Designing a minibinder against a mitochondrial-like aspartate aminotransferase

The target is aspartate aminotransferase, mitochondrial-like, from Deuterostomia, in a sequence that may be one domain of the protein: MYSNPPLNGARIASIILNTPDLRKEWLVEVKGMADRIIGMRTQLVSNLKKEGSSHNWQHITDQIGMFCFTGLKPEQVERLTKEFSIYMTKDGRISMAGVTSGNVGYLAHAIHQVTK

The starting minibinder: SNPYLEYKKSIKEAKYKKLDKLDNFLKSPGSSVSEKDRKKVINLLKELIQILANNGSSDEIESIVEKIFDIAKGFSPDEALAVLEFIRFAILV

Predicted starting complex, target first:
């Protein structure tokens, strides 16, 4: 699944599509990655509530996909980088691919500190 | 709020933009994909985008993706890869 895009990657893709069990497994794995991301969004919002945040973070769990729109203002994004070494895109999005059970608490703490 | 609505629009636009790139690839010279199959796959991929945007069930996602697979299994290796990469992008992004 995870690969550089060589000529072999294209042949593997063809084999997957033409092998019913493999294409089923491929989709299960992709959905599993999506489910992990959904779980981290839920955990992030839960931790923000535990931090005592008074803001509405429902948009975090309403989103799907790898990137999370935080709604943070540019000044708050700058503080996350400067004070917490948390990096976002220019428009205030963070990759959920890098959020784990081990760091989601730190992320929630940092977001609360810059939004309280 | 307006910033969240703008973000939702930008994600949907990004998916449609990437779909346009796939469509152009599938109709390029040397493609093995018939016009009929290309139009079918592109329309099914549009349906997938809508199902995902509406928080569609795992069964809905599986059903539409299997229809796409049934058509795309006859594609060349490069075309098969492009279709798989798009489906992965659409589900994960």
């Amino acid at each position: 699944m995870y690969s550089n895009p060589p000529l072999n990657g294209a042949r593997i893709a063809s084999i997957i599509l033409n092998t019913p069990d493999l294409r089923k497994e491929w989709l299960v794995e992709v959905k599993g990655m999506a489910d992990r991301i959904i779980g981290m969004r839920t955990q992030l919002v839960s931790n923000l509530k535990k931090e005592g945040s008074s803001h509405n973070w429902q948009h975090i769990t309403d989103q799907i996909g790898m990137f999370c729109f935080t709604g943070l203002k540019p000044e708050q994004v700058e503080r996350l980088t400067k004070e917490f070494s948390i990096y976002m895109t220019k428009d205030g999005r963070i990759s959920m691919a890098g959020v784990t059970s081990g760091n989601v608490g730190y992320l929630a703490h940092a977001i609360h500190q810059v939004t309280k | 709020s307006n910033p969240y609505l703008e973000y939702k629009k930008s994600i949907k636009e990004a998916k449609y933009k990437k779909l346009d790139k796939l469509d152009n690839f599938l109709k390029s010279p040397g493609s093995s994909v018939s016009e009929k199959d290309r139009k079918k796959v592109i329309n099914l991929l549009k349906e997938l985008i809508q199902i995902l945007a509406n928080n569609g069930s795992s069964d809905e996602i599986e059903s539409i993706v299997e229809k796409i697979f049934d058509i795309a299994k006859g594609f060349s290796p490069d075309e098969a890869l492009a279709v798989l990469e798009f489906i992965r992008f659409a589900i994960l992004v």

All structures and effects on binding described here are computed estimates, and none has been tested by experiment.

1. The first variant carries R88L, I91N and L92V. Its predicted verdict is a severely impaired binder. All three positions lie in binder helix 4. In the starting design, R88 rests against target W26 and V30, and I91 against V30. Binder L92 lies among target V30, M33, A34 and M66, with a backbone hydrogen bond to M66. The variant has no reliable modeled pose, so its contacts cannot be read. Shorter or more polar side chains plausibly cover this hydrophobic surface poorly, though no single mutation can be blamed. The starting design remains the incumbent, meaning the best design so far, on which each new variant is built.

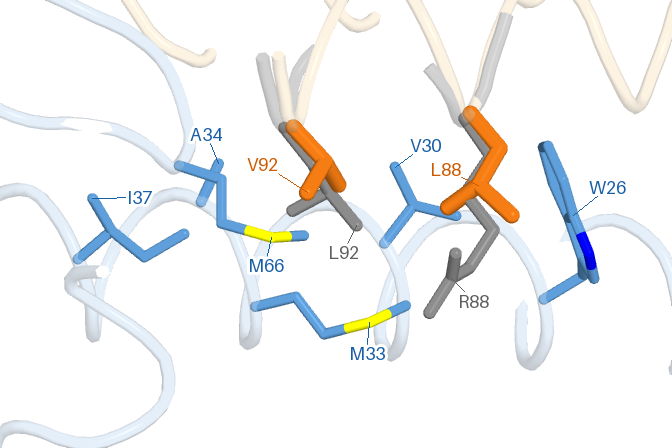
Binder mutations L92V and R88L near target W26, V30, M33 and M66, with old side chains in gray, new ones in orange and target residues in blue. The close-ups each come from a single predicted structure, whose polar contacts are dashed; the text goes by what most predictions agree on, which may be fewer bonds.

2. Our model estimates that Y4L, in binder helix 1, leaves binding essentially unchanged. The tyrosine lies against target H59, Q63 and F69. Leucine keeps H59 and Q63 but loses F69, which binder P3 and Y7 also touch in the incumbent. An aromatic ring therefore seems dispensable here, but the mutation brings no advantage and is not kept.

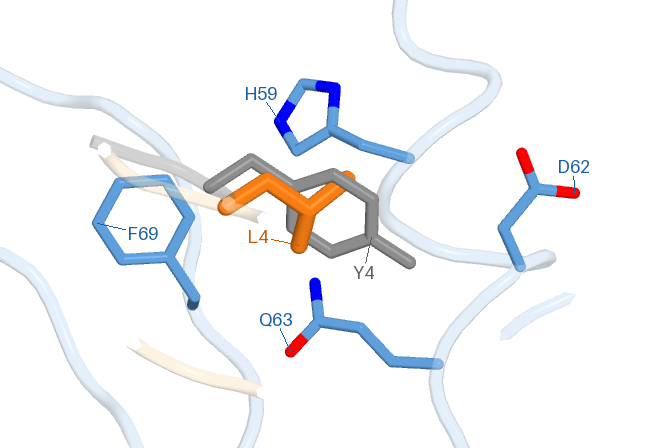
Binder mutation Y4L beside target H59, D62, Q63 and F69.

3. The predicted outcome for V65R with D70S, relative to the incumbent, is a heavy loss. In binder helix 3, V65 sits against target L27, and D70 forms a salt bridge with target R23. The variant cannot be placed on the target with confidence. Arginine brings a long, charged side chain to a hydrophobic contact, and serine removes a negative partner for the target's arginine. Either could be costly, and both are dropped.

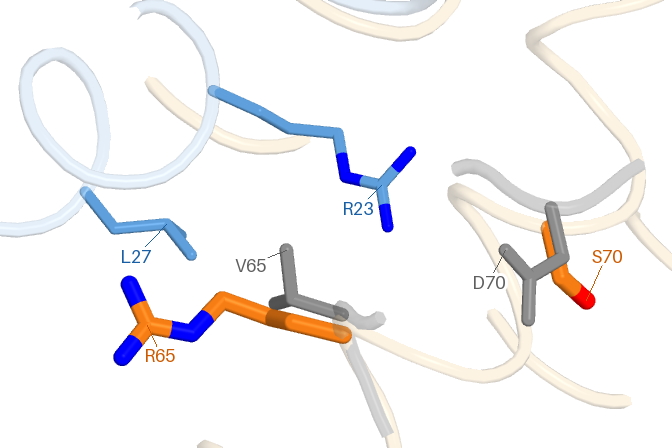
Binder mutations V65R and D70S with target R23 and L27.

4. Let's talk about D70E. It is predicted to make little difference to binding. Glutamate is longer than aspartate by a methylene group but has the same charge, and the salt bridge to target R23 persists. The long, flexible arginine can apparently meet either acid. The incumbent keeps D70.

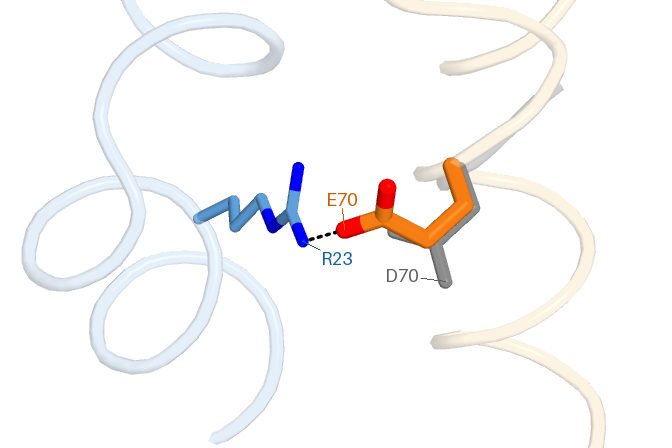
Binder mutation D70E opposite target R23.

5. If P3A, A80L and L92T are introduced, binding is expected to weaken sharply. In the incumbent, P3 touches target F69, A80 sits close against target A13, S14 and L17, and L92 occupies the patch around target M33 and M66. No dependable pose emerges for the variant. Leucine may crowd the space that alanine fits, while threonine is shorter and more polar than the leucine it replaces. These explanations cannot be separated, and the variant is set aside.

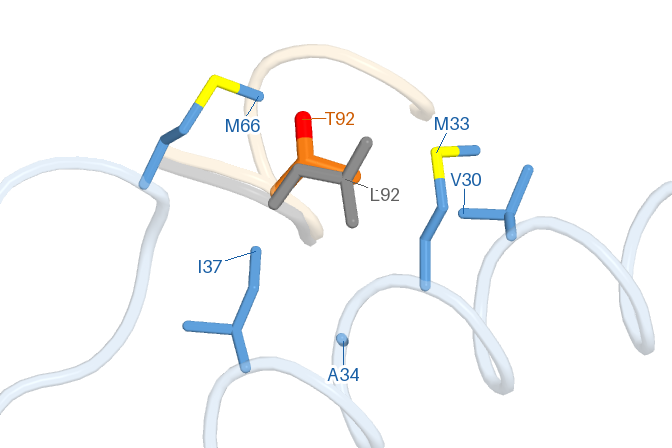
Binder mutation L92T among target V30, M33, A34 and M66.

6. When you put D70H, A80L and I87L into the binder, predicted affinity falls steeply. Again the model finds no convincing pose. Histidine gives up the negative charge that pairs with target R23, and I87L reshapes a side chain resting on target W26. A80L has now appeared in two badly scoring variants, which makes it a suspect, but each time other interface residues change with it. The incumbent stands.

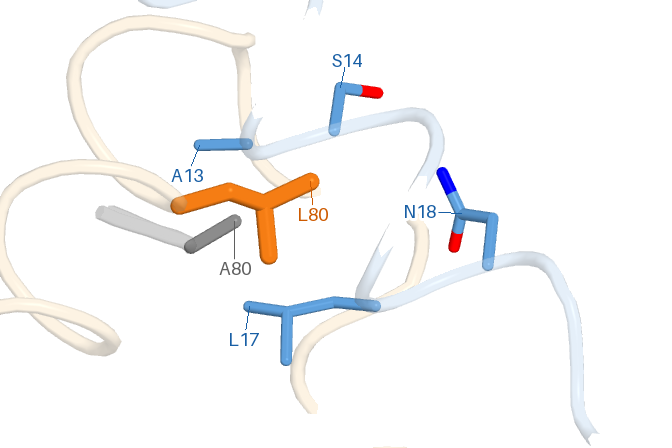
Binder mutation A80L facing target A13, S14, L17 and N18.

7. Next is N55A, in a binder loop. The predicted verdict is an equivalent binder. Asparagine only grazes target I64, and alanine makes no lasting contact, so there is little to lose. Elsewhere, binder L81 and E85 come to touch target L7, without evident benefit. The mutation is not carried forward.

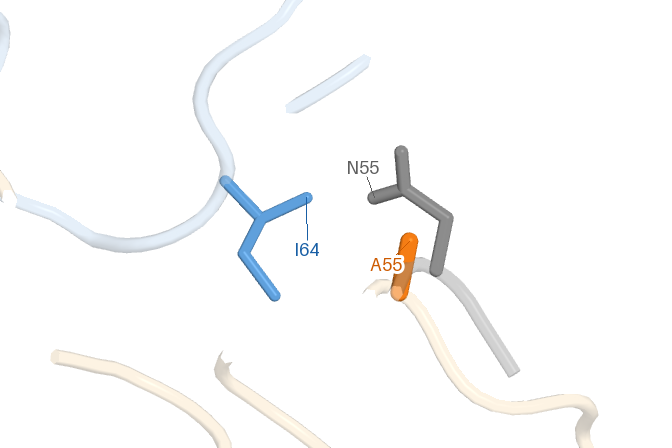
Binder mutation N55A near target I64.

8. Our model estimates that K12I, A80Q and V93N together boost binding. Binder position 12 has no stable target contact before or after, and position 93 only brushes target I64, G65 and M66 in both forms. The clearest change is at position 80, where glutamine gives up target A13, stays against S14 and L17, and adds a hydrogen bond to S14. An amide is a natural partner for a serine hydroxyl, so this may be the source of the gain, although the mutation is not tested alone. The gain comes despite binder Y4 losing target Q63 and binder K73 losing its backbone hydrogen bond to target N18. This variant, with all three mutations, becomes the incumbent.

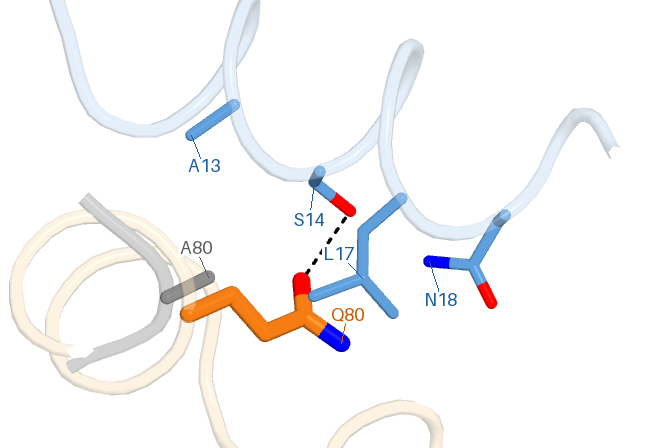
Binder mutation A80Q with target A13, S14, L17 and N18.

9. For S58D, E66Q and E85A, the predicted outcome against the new incumbent is a loss. Aspartate at binder position 58 makes closer contact with target K31 than serine does. However, E66Q turns a salt bridge with target R23 into a glancing touch, and E85A removes a hydrogen bond to the backbone of target L7. Binder Y4 also shifts from target H59 and F69 toward D62 and Q63. The lost polar interactions may outweigh the additions, and none of the mutations is kept.

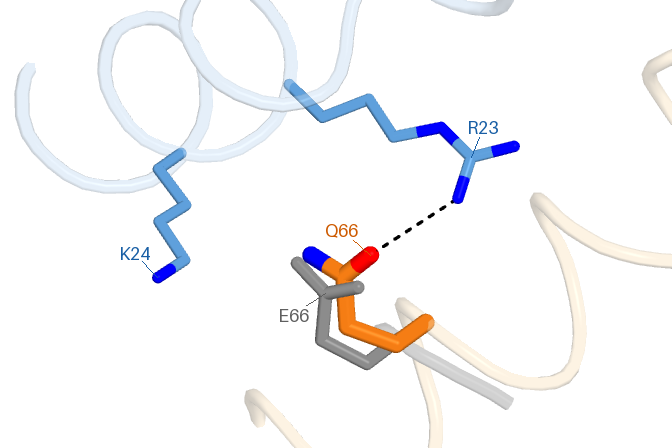
Binder mutation E66Q next to target R23 and K24.

10. Consider L81V, in binder helix 4. It is predicted to hurt binding. Leucine spreads across target L7, G9, A10 and A13, whereas valine reaches only A10 and A13. Nearby, binder P77 loses contact with target S14, and binder Q80 loses its hydrogen bond to that serine. Glycine and alanine offer little side chain of their own, so the binder probably has to supply the reach to fill this space. L81 stays.

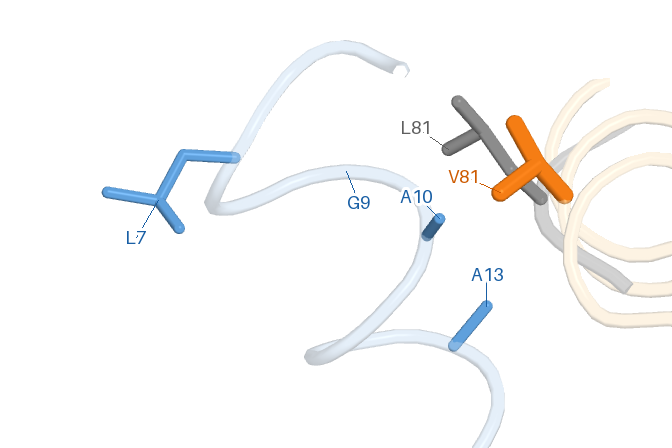
Binder mutation L81V over target L7, G9, A10 and A13.

11. If Q80Y is introduced, binding is expected to become much weaker. Tyrosine leaves target S14, lies against L17 and N18, and hydrogen bonds to the backbone of L17. The changes extend to binder helix 3, where E66 and D70 lose their salt bridges with target R23, and F69 loses contact with target L17. The ring seems too bulky for this site and may disturb the neighboring interface. A new hydrogen bond can thus cost more than it provides. The incumbent keeps Q80.

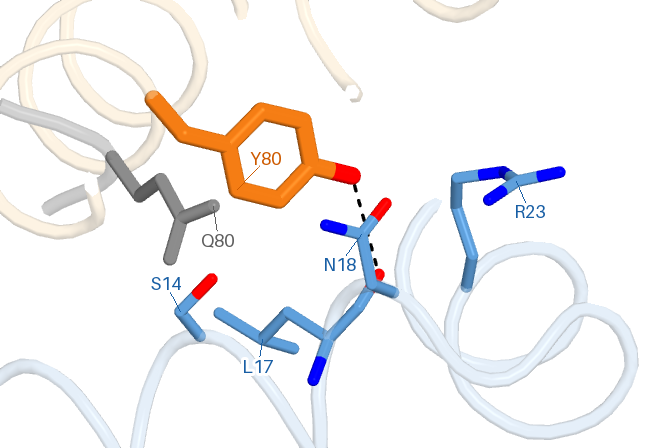
Binder mutation Q80Y beside target S14, L17, N18 and R23.

12. When you put D70Y and L84Q into the binder, predicted affinity falls. Tyrosine at position 70 forfeits the salt bridge to target R23 and finds no stable replacement. Binder L84 sits in a hydrophobic cluster of target L7, A13, I16, L17 and W26. Glutamine there retains only A13 and W26, adding a hydrogen bond to the A13 backbone. Further along, binder L92 loses target V30 and its backbone bond to M66. Both the missing charge and the poorer hydrophobic fit could contribute, and the pair is discarded.

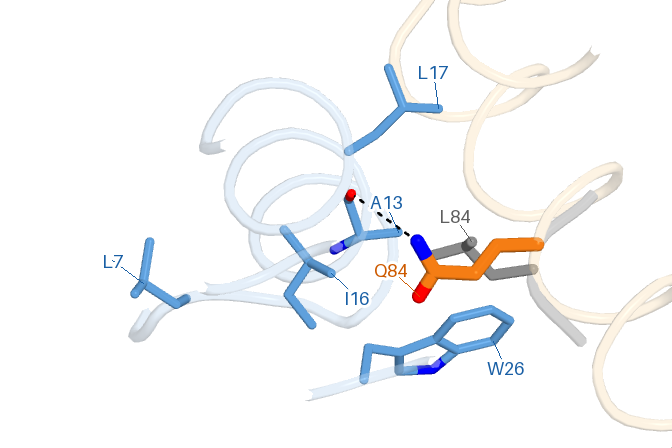
Binder mutation L84Q among target L7, A13, I16, L17 and W26.

13. Now take L81I with L84W. The predicted verdict is a greatly impaired binder, with no trustworthy pose. In the incumbent, these leucines together cover the target from L7 to L17 and reach W26. Both replacements are hydrophobic, but isoleucine branches next to the backbone and tryptophan is much larger. The result suggests that shape matters as well as hydrophobicity, without showing which mutation does the harm. Both leucines remain.

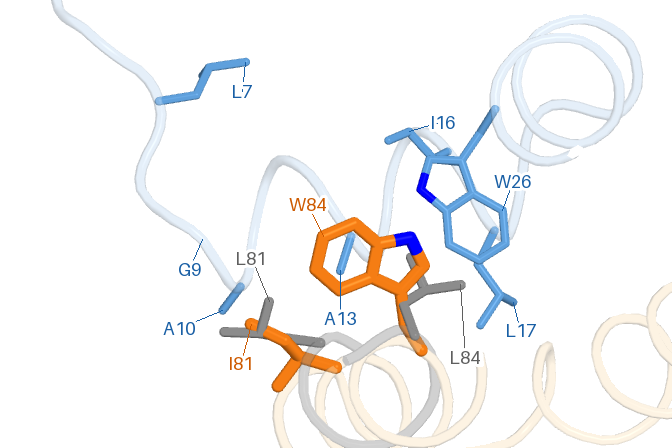
Binder mutations L84W and L81I against target A10, A13, I16, L17 and W26.

14. Our model estimates that N55R with Q80N strengthens binding. Binder N55 has no persistent target contact in the incumbent. Arginine reaches out from the loop to form a salt bridge with target D62 and hydrogen bonds to the backbone of T61 and D62, a good use of its long, positive side chain. At position 80, the shorter asparagine regains target A13 and keeps S14 and L17, though the hydrogen bond to S14 is absent in this model. Added reach at one site and a closer fit at the other may both help. Both mutations enter the incumbent.

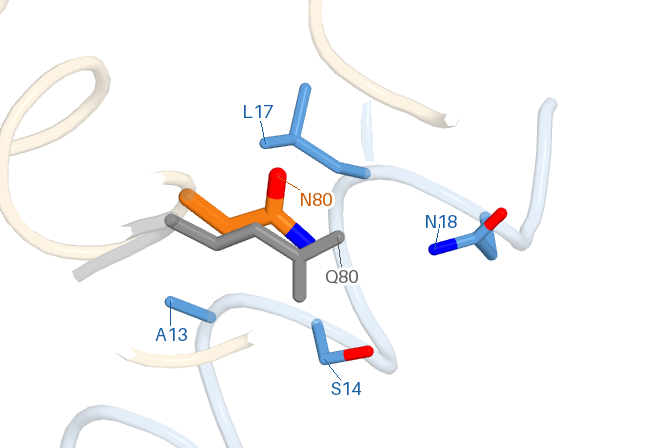
Binder mutation Q80N with target A13, S14, L17 and N18.

15. The predicted outcome for D78N, compared with this incumbent, is a loss. Both aspartate and asparagine make only marginal contact with target A10, so the contacts do not explain the result. One possibility is that the negative charge stabilizes the start of binder helix 4, as acidic residues often do near a helix's amino terminus. D78 is retained.

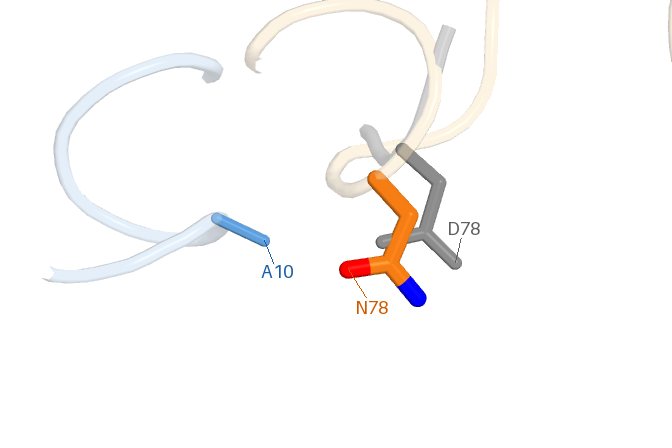
Binder mutation D78N near target A10.

16. Let's look at S10E, in binder helix 1. It is predicted to help binding. Serine makes no regular contact with the target, while the longer, negatively charged glutamate forms a salt bridge with target R93. Binder Y7 also recovers a hydrogen bond to the backbone of target F67. Because the mutation comes alone, the gain belongs to it, probably through the new charge pair and better seating of the helix. This variant becomes the incumbent.

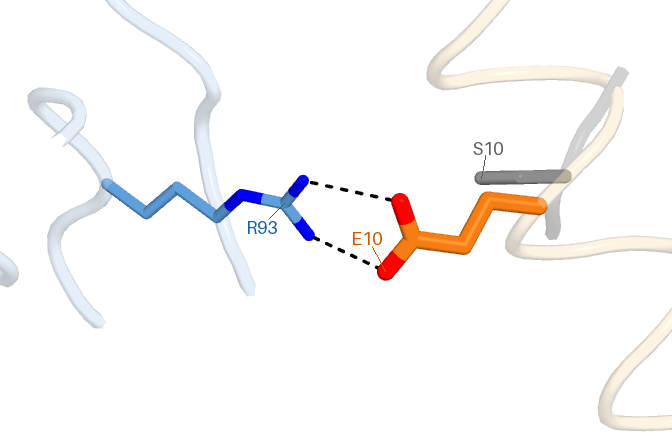
Binder mutation S10E opposite target R93.

17. If P3A, L84I and L92V are introduced, binding is expected to weaken greatly. Binder A3 still touches target F69, and I84 keeps the leucine's partners, target A13, I16, L17 and W26. Binder V92, however, holds only target M33, losing A34, M66 and the backbone hydrogen bond to M66. Binder N93 gains a backbone bond to target G65, and other contacts shift around binder Y4, Y7 and K73. Position 92 is the likeliest cause, since every variant that shortens it fares far worse, but it never changes alone. The incumbent is unchanged.

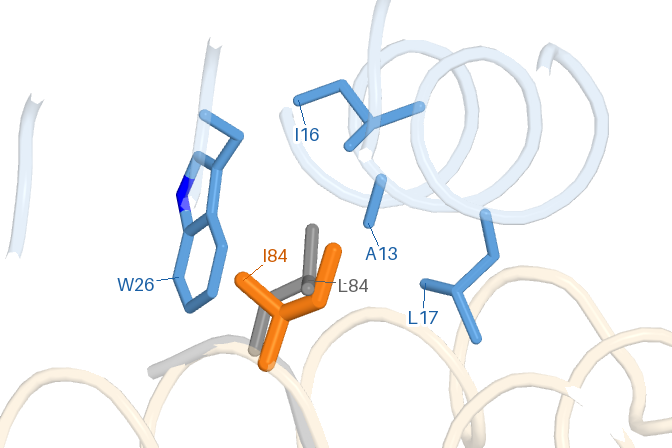
Binder mutation L84I among target A13, I16, L17 and W26.

The best design overall is variant 16, which carries S10E, K12I, N55R, A80N and V93N relative to the start. Its interface is modeled with confidence, and it is predicted to bind far better than the starting design.

Its sequence is: SNPYLEYKKEIIEAKYKKLDKLDNFLKSPGSSVSEKDRKKVINLLKELIQILANRGSSDEIESIVEKIFDIAKGFSPDENLAVLEFIRFAILN

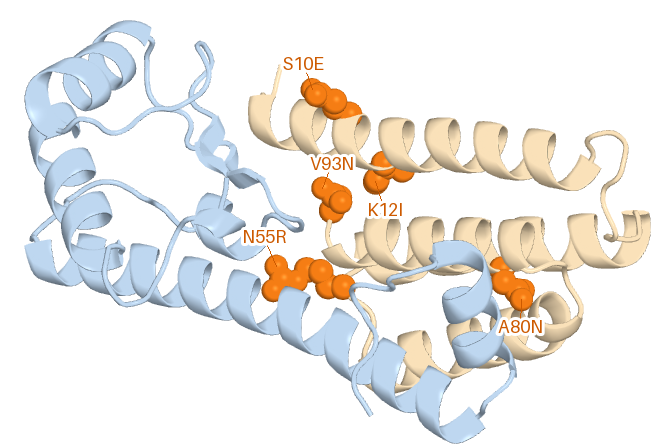
The final complex, with the target in pale blue, the binder in pale orange and the side chains that differ from the start as orange spheres.

The predictions favor a hydrophobic core along binder helix 4, with leucine at 81 over target G9, A10 and A13, at 84 against A13, I16, L17 and W26, and at 92 against M33, A34 and M66. Binder I87, R88 and I91 cover target W26 and V30, while binder V65 and F69 add contacts from helix 3. Position 80 appears to suit a modest amide, and in the final model N80 hydrogen bonds to target S14.

Around this core, the predictions favor complementary polar groups: glutamate at binder position 10 for target R93, acids at 66 and 70 for target R23, and arginine at 55 reaching the backbone of target T61 and D62. Position 70 accepts either acid, and position 4 accepts leucine as well as tyrosine. The changes to avoid are a bulky ring at 80, a shorter side chain at 81 and the swap of aspartate for asparagine at 78. Variants with combined mutations also argue, less directly, against replacing L84, shortening L92 or removing the acids that face target R23.